Designing a nanobody against a bacterial helix-turn-helix protein

The target is a small bacterial protein containing a helix-turn-helix domain. The binding site spans several helices and their adjoining loops.

Target sequence: MRPKKKSLGLVIVSLREHAKLSQELLAERAGVHRTYISQLERNLKSPTVETLTKIAFALGHKASRLLQLMEGDFDEL

Starting nanobody: QVQLVESGGGLVQAGGSLRLSCAASGSIFRGNNMGWYRQAPGKQRELVAAIDTDGETVYADSVKGRFTLSRDNAKNTVYLQMNSLKPEDTAVYYCNVMSIDDYWGQGTQVTVSS

Modelled complex:
């Protein structure tokens, strides 16, 4: 049985709050506007692969990790 | 205690090249994504390039095709090769460990004359 999918917004909020980053600091590190981070977290925008990668790097992860979390990770870590 | 040291900045003519280095000490380099940022006088610091632990890179649109970021994990160092430099690239360049902790170097000045 496949685990339930998660939205990109939920994944970003979860990783950002775990890292104790404000939306403003995450945006600065990712090279995007703070408003765009807010929009992504509310699922109002869809990023390009390149922009997703910038956000993932700023969170200390790879883009593939964010995608994995969205799909419901098969492997326990 | 200083944990990041940028070097390689200087004065160069437009169209020229520079190679920046950022040496990290101890354990702050290992397992962390690394970034280069720049800040021109009176402007906000902006992302230039970032690299993950496996060497995958992303670039700001303004530098794509001209700058190349690489890392040498054995030396705890990242390199920013800057080609086809423009006066608009003039800034202080900062190295950063992209982690929970906010680790920045002191910066290195790059000045591109027309």
């Amino acid at each position: 049985m496949r685990p339930k999918k998660k939205s990109l917004g939920l994944v970003i909020v979860s990783l950002r709050e775990h890292a104790k980053l404000s939306q403003e600091l995450l945006a600065e590190r990712a090279g995007v506007h703070r408003t765009y981070i807010s929009q992504l977290e509310r699922n109002l925008k869809s990023p390009t692969v390149e922009t997703l990668t910038k956000i993932a790097f700023a969170l200390g992860h790879k883009a593939s990790r964010l995608l994995q979390l969205m799909e419901g990770d098969f492997d326990e870590l | 205690q200083v944990q990041l040291v940028e070097s390689g900045g200087g004065l160069v003519q437009a169209g020229g090249s520079l190679r920046l280095s950022c040496a990290a000490s101890g354990s702050i380099f290992r397992g962390n994504n690394m970034g280069w940022y720049r800040q021109a006088p009176g402007k906000q610091r902006e992302l230039v390039a970032a690299i993950d632990t496996d060497g995958e890179t992303v670039y700001a649109d303004s530098v794509k095709g001209r700058f190349t970021l690489s890392r040498d994990n054995a030396k705890n160092t990242v390199y920013l090769q800057m080609n086809s430099l423009k006066p608009e690239d003039t800034a202080v360049y900062y190295c950063n460990v992209m982690s929970i902790d906010d680790y920045w170097g002191q910066g290195t000045q790059v000045t591109v004359s027309s």

The site includes the target's Arg29, a helical stretch from Glu50 to Ala58, and the loop carrying Lys62. Numbering is sequential along each chain and follows no antibody scheme. All structures and binding outcomes here come from prediction, not experiment. Each variant is built on and compared with the best design so far, and every mutation is in the nanobody.

What does Asp54Gly do in CDR2? Predicted affinity falls sharply. Asp54 forms a salt bridge with the target's Lys62, which glycine cannot make, and the variant has no reliable binding mode. The charge pair probably helps anchor the loop.

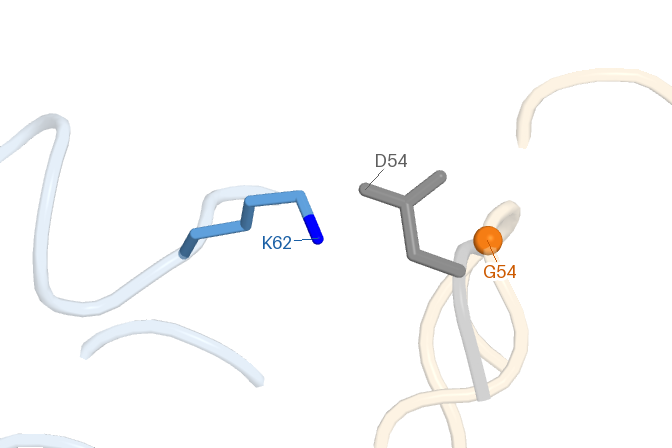
Asp54Gly beside the target's Lys62, with the old side chain gray, the new one orange and target residues blue. Dashes in these pictures mark polar contacts in a single prediction; some don't hold up in repeat predictions, and the text doesn't count them.

How does Glu56Ser, also in CDR2, fare? It is predicted to be very harmful. Glu56 only grazes the target's Phe57, yet with serine the complex is no longer modelled confidently. So light a contact does not explain the loss.

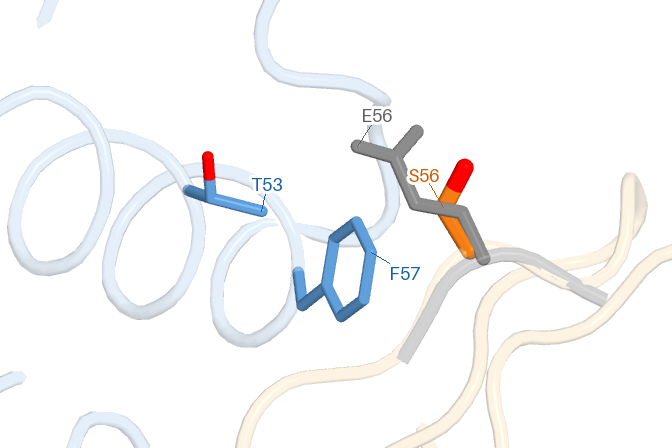
Glu56Ser laid onto the earlier pose, with the target's Thr53 and Phe57.

What about Asn33Leu in CDR1 together with Ile51Glu in CDR2? The pair is predicted to bind far worse, and no convincing pose emerges. Asn33 hydrogen-bonds to the backbone of the target's Phe57 and His61 and rests against Gly60, while Ile51 just brushes Phe57. Leucine's side chain cannot form hydrogen bonds, though the new charge at 51 could also be responsible.

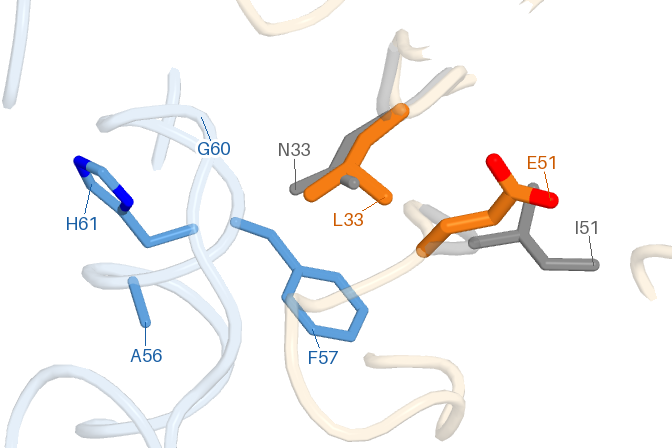
Asn33Leu and Ile51Glu laid onto the earlier pose, with the target's Ala56, Phe57, Gly60 and His61.

What follows from Thr53Asn in CDR2 and Ser99Thr in CDR3? Predicted affinity rises, and this becomes the best design so far. Position 53 gives up a faint contact with the target's Lys62, and position 99 keeps its backbone hydrogen bond to the target's Arg29. These contacts do not account for the gain, and neither mutation can be credited alone.

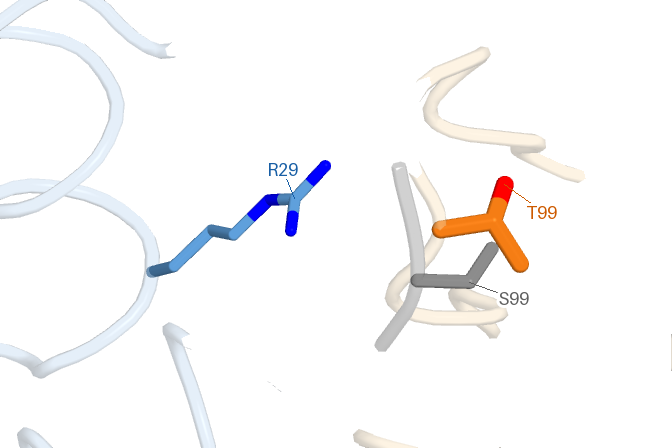
Ser99Thr beside the target's Arg29.

How does Val58Thr in CDR2 compare? It scores far below the best design so far. Val58 nestles against the target's Thr53, Lys54 and Phe57, whereas the variant cannot be placed with confidence. Threonine has nearly valine's shape but swaps a methyl for a hydroxyl, which suggests that this spot needs a nonpolar group.

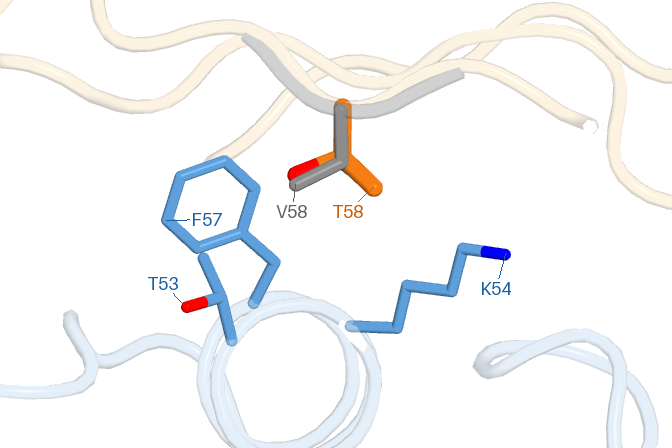
Val58Thr laid onto the earlier pose, with the target's Thr53, Lys54 and Phe57.

What is the effect of Ile100Ser in CDR3? It is predicted to be neutral and is not kept. Isoleucine lightly touches the target's Ala19 and Lys20, and serine lightly touches Ala19 and Leu21. There seems to be little packing to lose at this edge.

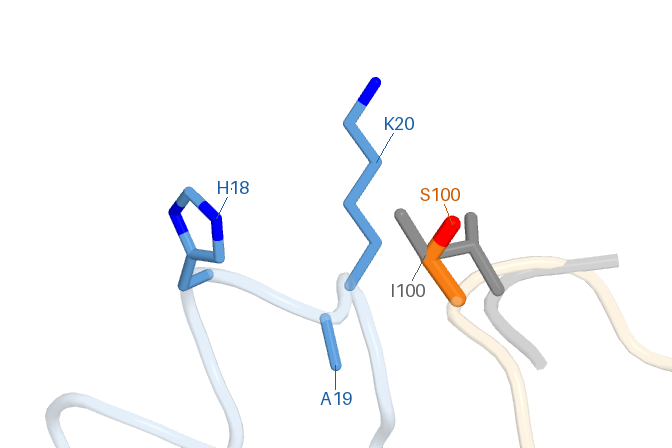
Ile100Ser with the target's His18, Ala19 and Lys20.

What happens with Ile51Ser in CDR2 plus Thr99Ile in CDR3? Predicted affinity falls. Position 51 still skims the target's Phe57 and the backbone at 99 still bonds to Arg29, so the contacts offer no explanation. Ile51 may support the nanobody's own fold, but this pair cannot establish that.

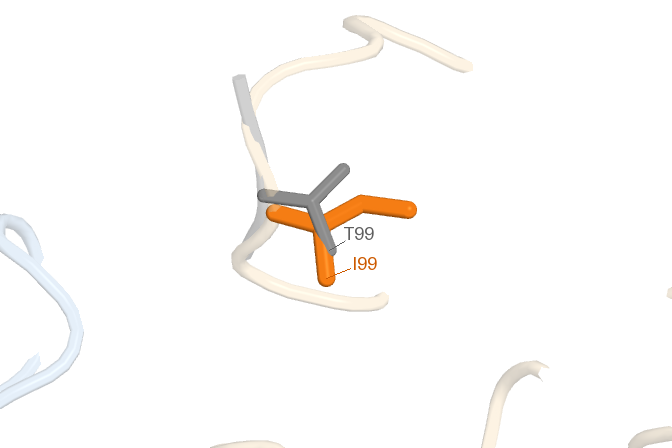
Thr99Ile, with no target residue close enough to be drawn.

How do Asn33His in CDR1 and Tyr59Phe in CDR2 perform? Together they are predicted to be strongly deleterious. His33 lies against the target's Phe57 and Gly60 and keeps the hydrogen bond to the His61 backbone, but loses the one to Phe57. Phe59 gains a backbone hydrogen bond to the target's Lys54. Asparagine's small amide may suit the target's backbone better than a ring, although both variants at 33 carry a second mutation.

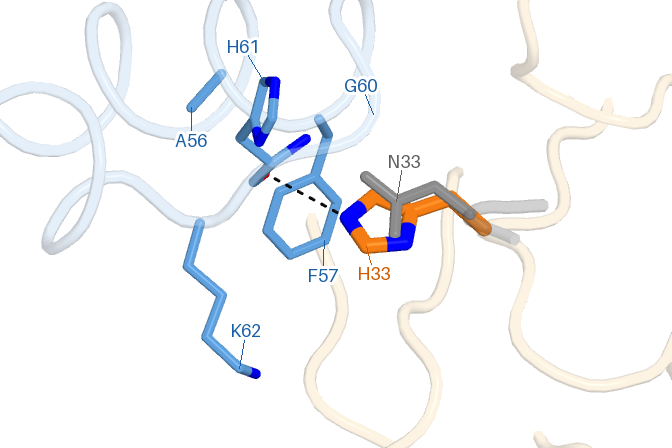
Asn33His with the target's Ala56, Phe57, Gly60, His61 and Lys62.

What comes of pairing Asn53Thr with Glu56Ser in CDR2? The variant is predicted to bind much worse. Thr53 regains its faint contact with the target's Lys62, and Ser56 grazes Phe57 as glutamate did, so the contacts reveal little. Glu56Ser is the likelier cause, since it was also predicted to be very harmful alone.

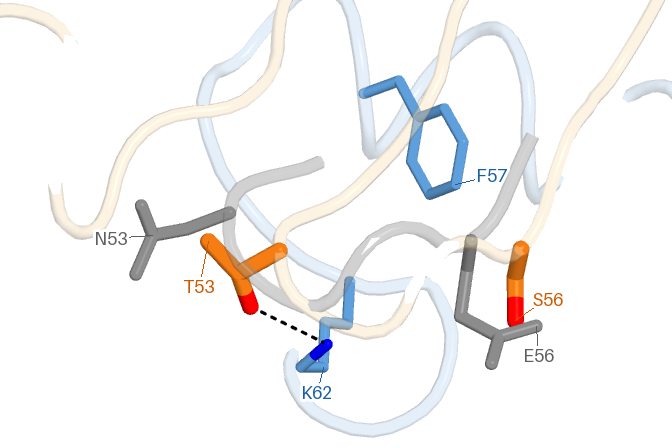
Glu56Ser and Asn53Thr with the target's Phe57 and Lys62.

What does Ala50Leu do in CDR2? It is predicted to be beneficial and is carried forward. Alanine hardly reaches the target's Phe57, while leucine packs against both that ring and Lys54. The larger nonpolar side chain probably fills space left open beside the helix.

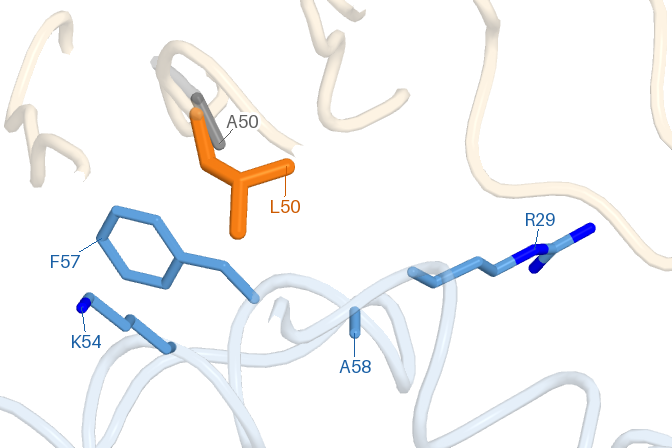
Ala50Leu with the target's Arg29, Lys54, Phe57 and Ala58.

How do Asp52Ser in CDR2 and Ile100Val in CDR3 fare? They are predicted to be harmless but bring no gain, and are set aside. Ser52 still sits against the target's Phe57 and Lys62 but lacks aspartate's salt bridge to the lysine. The nanobody's Glu56 now forms one, which may compensate. Valine meets the target's Ala19 as isoleucine did.

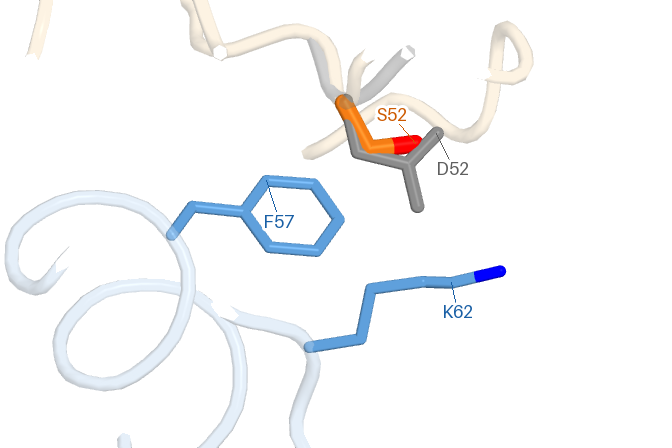
Asp52Ser with the target's Phe57 and Lys62.

What about Asp101Gly with Asp102Asn in CDR3? The pair scores above the best design so far and replaces it. Asp102's salt bridge to the target's Arg29 is lost, leaving Asn102 in light contact with Leu25 and Arg29. Gly101, however, makes a backbone hydrogen bond to Arg29, where Asp101 had no lasting contact. Glycine's flexibility may let the loop settle closer, though the two effects cannot be separated.

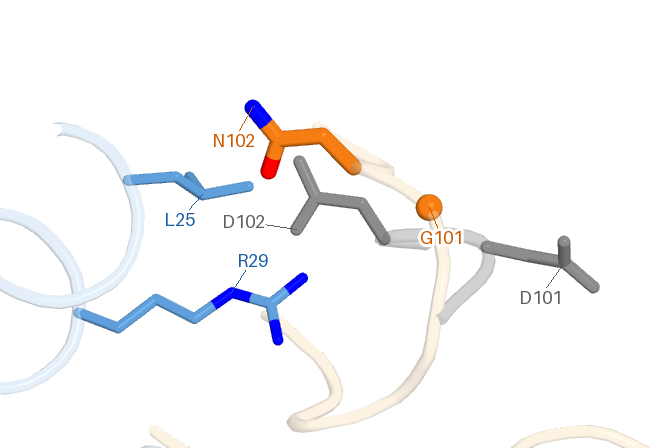
Asp101Gly and Asp102Asn with the target's Leu25 and Arg29.

What results from Asp52Glu in CDR2? Predicted affinity falls steeply, and the pose becomes uncertain. Asp52 lies against the target's Phe57 and pairs with Lys62. Glutamate keeps the charge but is one carbon longer. Since serine was tolerated, length may matter more than charge here.

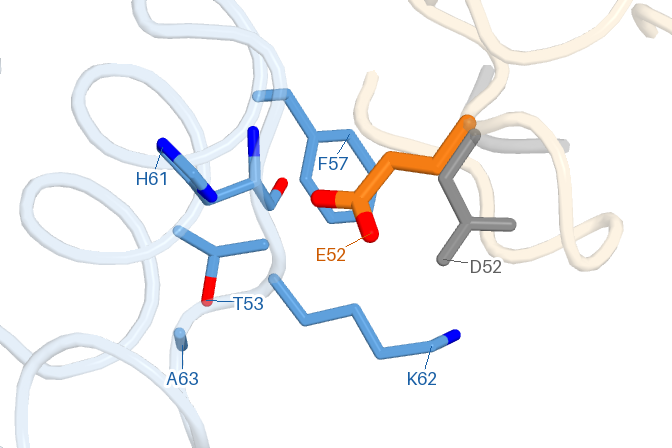
Asp52Glu laid onto the earlier pose, with the target's Thr53, Phe57, His61, Lys62 and Ala63.

How does Asp54Tyr in CDR2 do alongside Asn102Pro in CDR3? The variant is predicted to bind far worse and has no dependable pose. Tyrosine, like glycine earlier, cannot form the salt bridge to the target's Lys62, which may be explanation enough. Proline could also distort CDR3 where asparagine brushed Leu25 and Arg29.

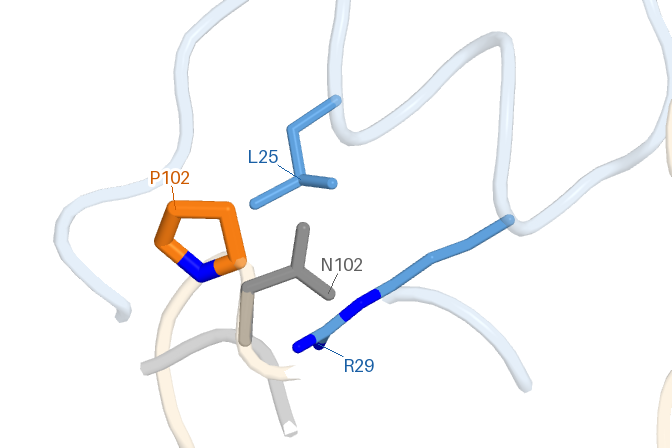
Asn102Pro with the target's Leu25 and Arg29.

What do Leu50Ile and Tyr59His do in CDR2? They are predicted to be harmful. Ile50 keeps contact with the target's Phe57 but loses Lys54, while His59 skims Glu50 and Lys54 just as tyrosine did. Isoleucine branches nearer the backbone and may fill the space less well, though histidine could contribute to the drop.

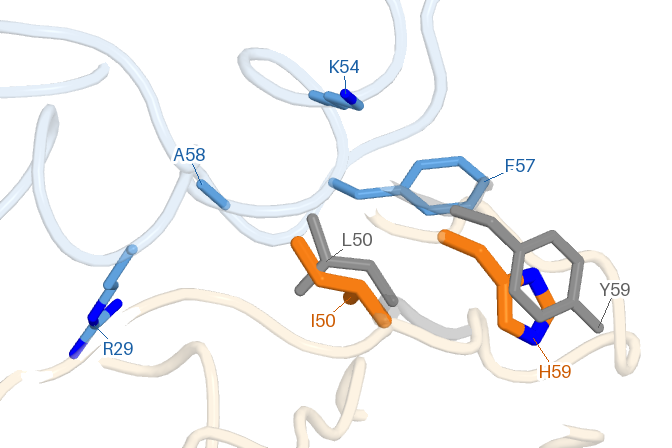
Leu50Ile and Tyr59His with the target's Arg29, Lys54, Phe57 and Ala58.

How does Val58Asp in CDR2 fare with Ile100Val in CDR3? It scores far below the best design so far, with no trustworthy binding mode. Aspartate puts a charge where valine packed against the target's Thr53, Lys54 and Phe57. That is the likelier problem, because threonine was also predicted to be very harmful here and Val100 was tolerated earlier.

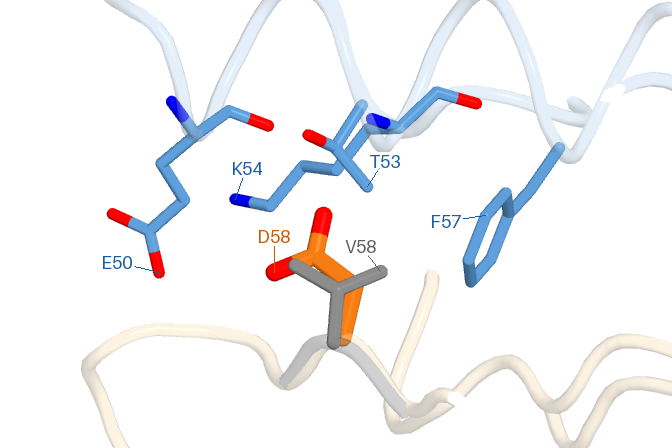
Val58Asp laid onto the earlier pose, with the target's Glu50, Thr53, Lys54 and Phe57.

What happens with Leu50Ala in CDR2 and Ile100Val in CDR3? Predicted affinity falls. Val100 preserves the contacts with the target's Ala19 and Lys20, but Ala50 loses Lys54 and only grazes Phe57. The nanobody's Met98 also loses its packing against the target's Ala58. The loss probably comes mainly from position 50, mirroring the earlier gain with leucine.

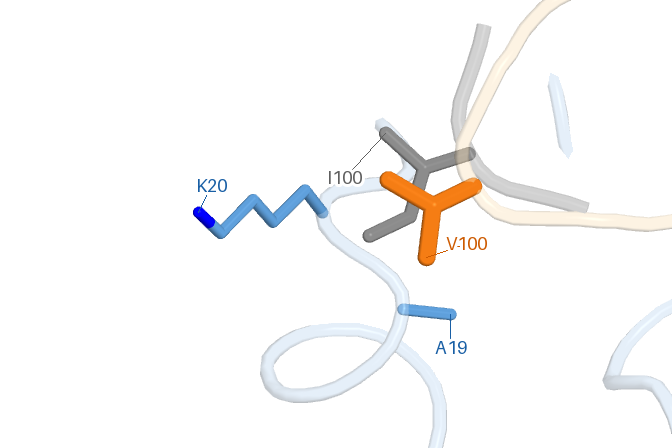
Ile100Val with the target's Ala19 and Lys20.

The best design overall carries Ala50Leu, Thr53Asn, Ser99Thr, Asp101Gly and Asp102Asn. It is predicted to bind far better than the starting nanobody, with a confidently modelled interface.

Final sequence: QVQLVESGGGLVQAGGSLRLSCAASGSIFRGNNMGWYRQAPGKQRELVALIDNDGETVYADSVKGRFTLSRDNAKNTVYLQMNSLKPEDTAVYYCNVMTIGNYWGQGTQVTVSS

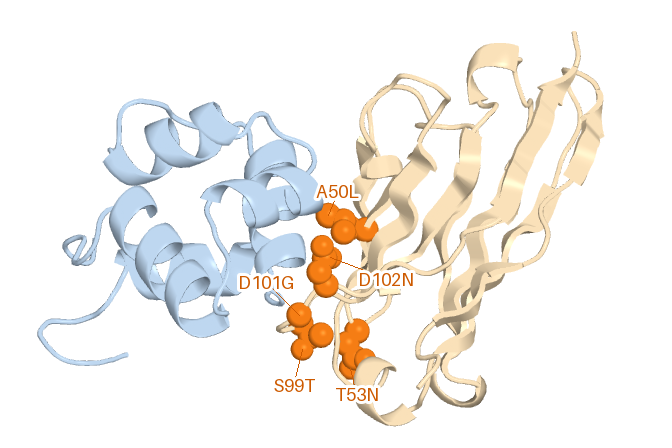
The final complex, with the target pale blue, the nanobody pale orange and side chains that differ from the start as orange spheres.

The predictions favor a binder that covers the target's Phe57 and Lys54 with nonpolar side chains, best supplied here by Leu50 and Val58. They favor acidic groups near the target's Lys62, especially Asp54, along with a short residue at 52 and glutamate at 56. Asn33 suits the exposed backbone of the target's Phe57 and His61. The target's Arg29 is held by Tyr37, Met98 and backbone hydrogen bonds from Thr99 and Gly101, and appears not to need a salt bridge, while position 100 seems permissive. The changes to avoid, by these predictions, are a polar or charged residue at 58, loss of the acid at 54 or 56, a longer side chain at 52, a return to alanine at 50 and, less certainly, replacement of Asn33.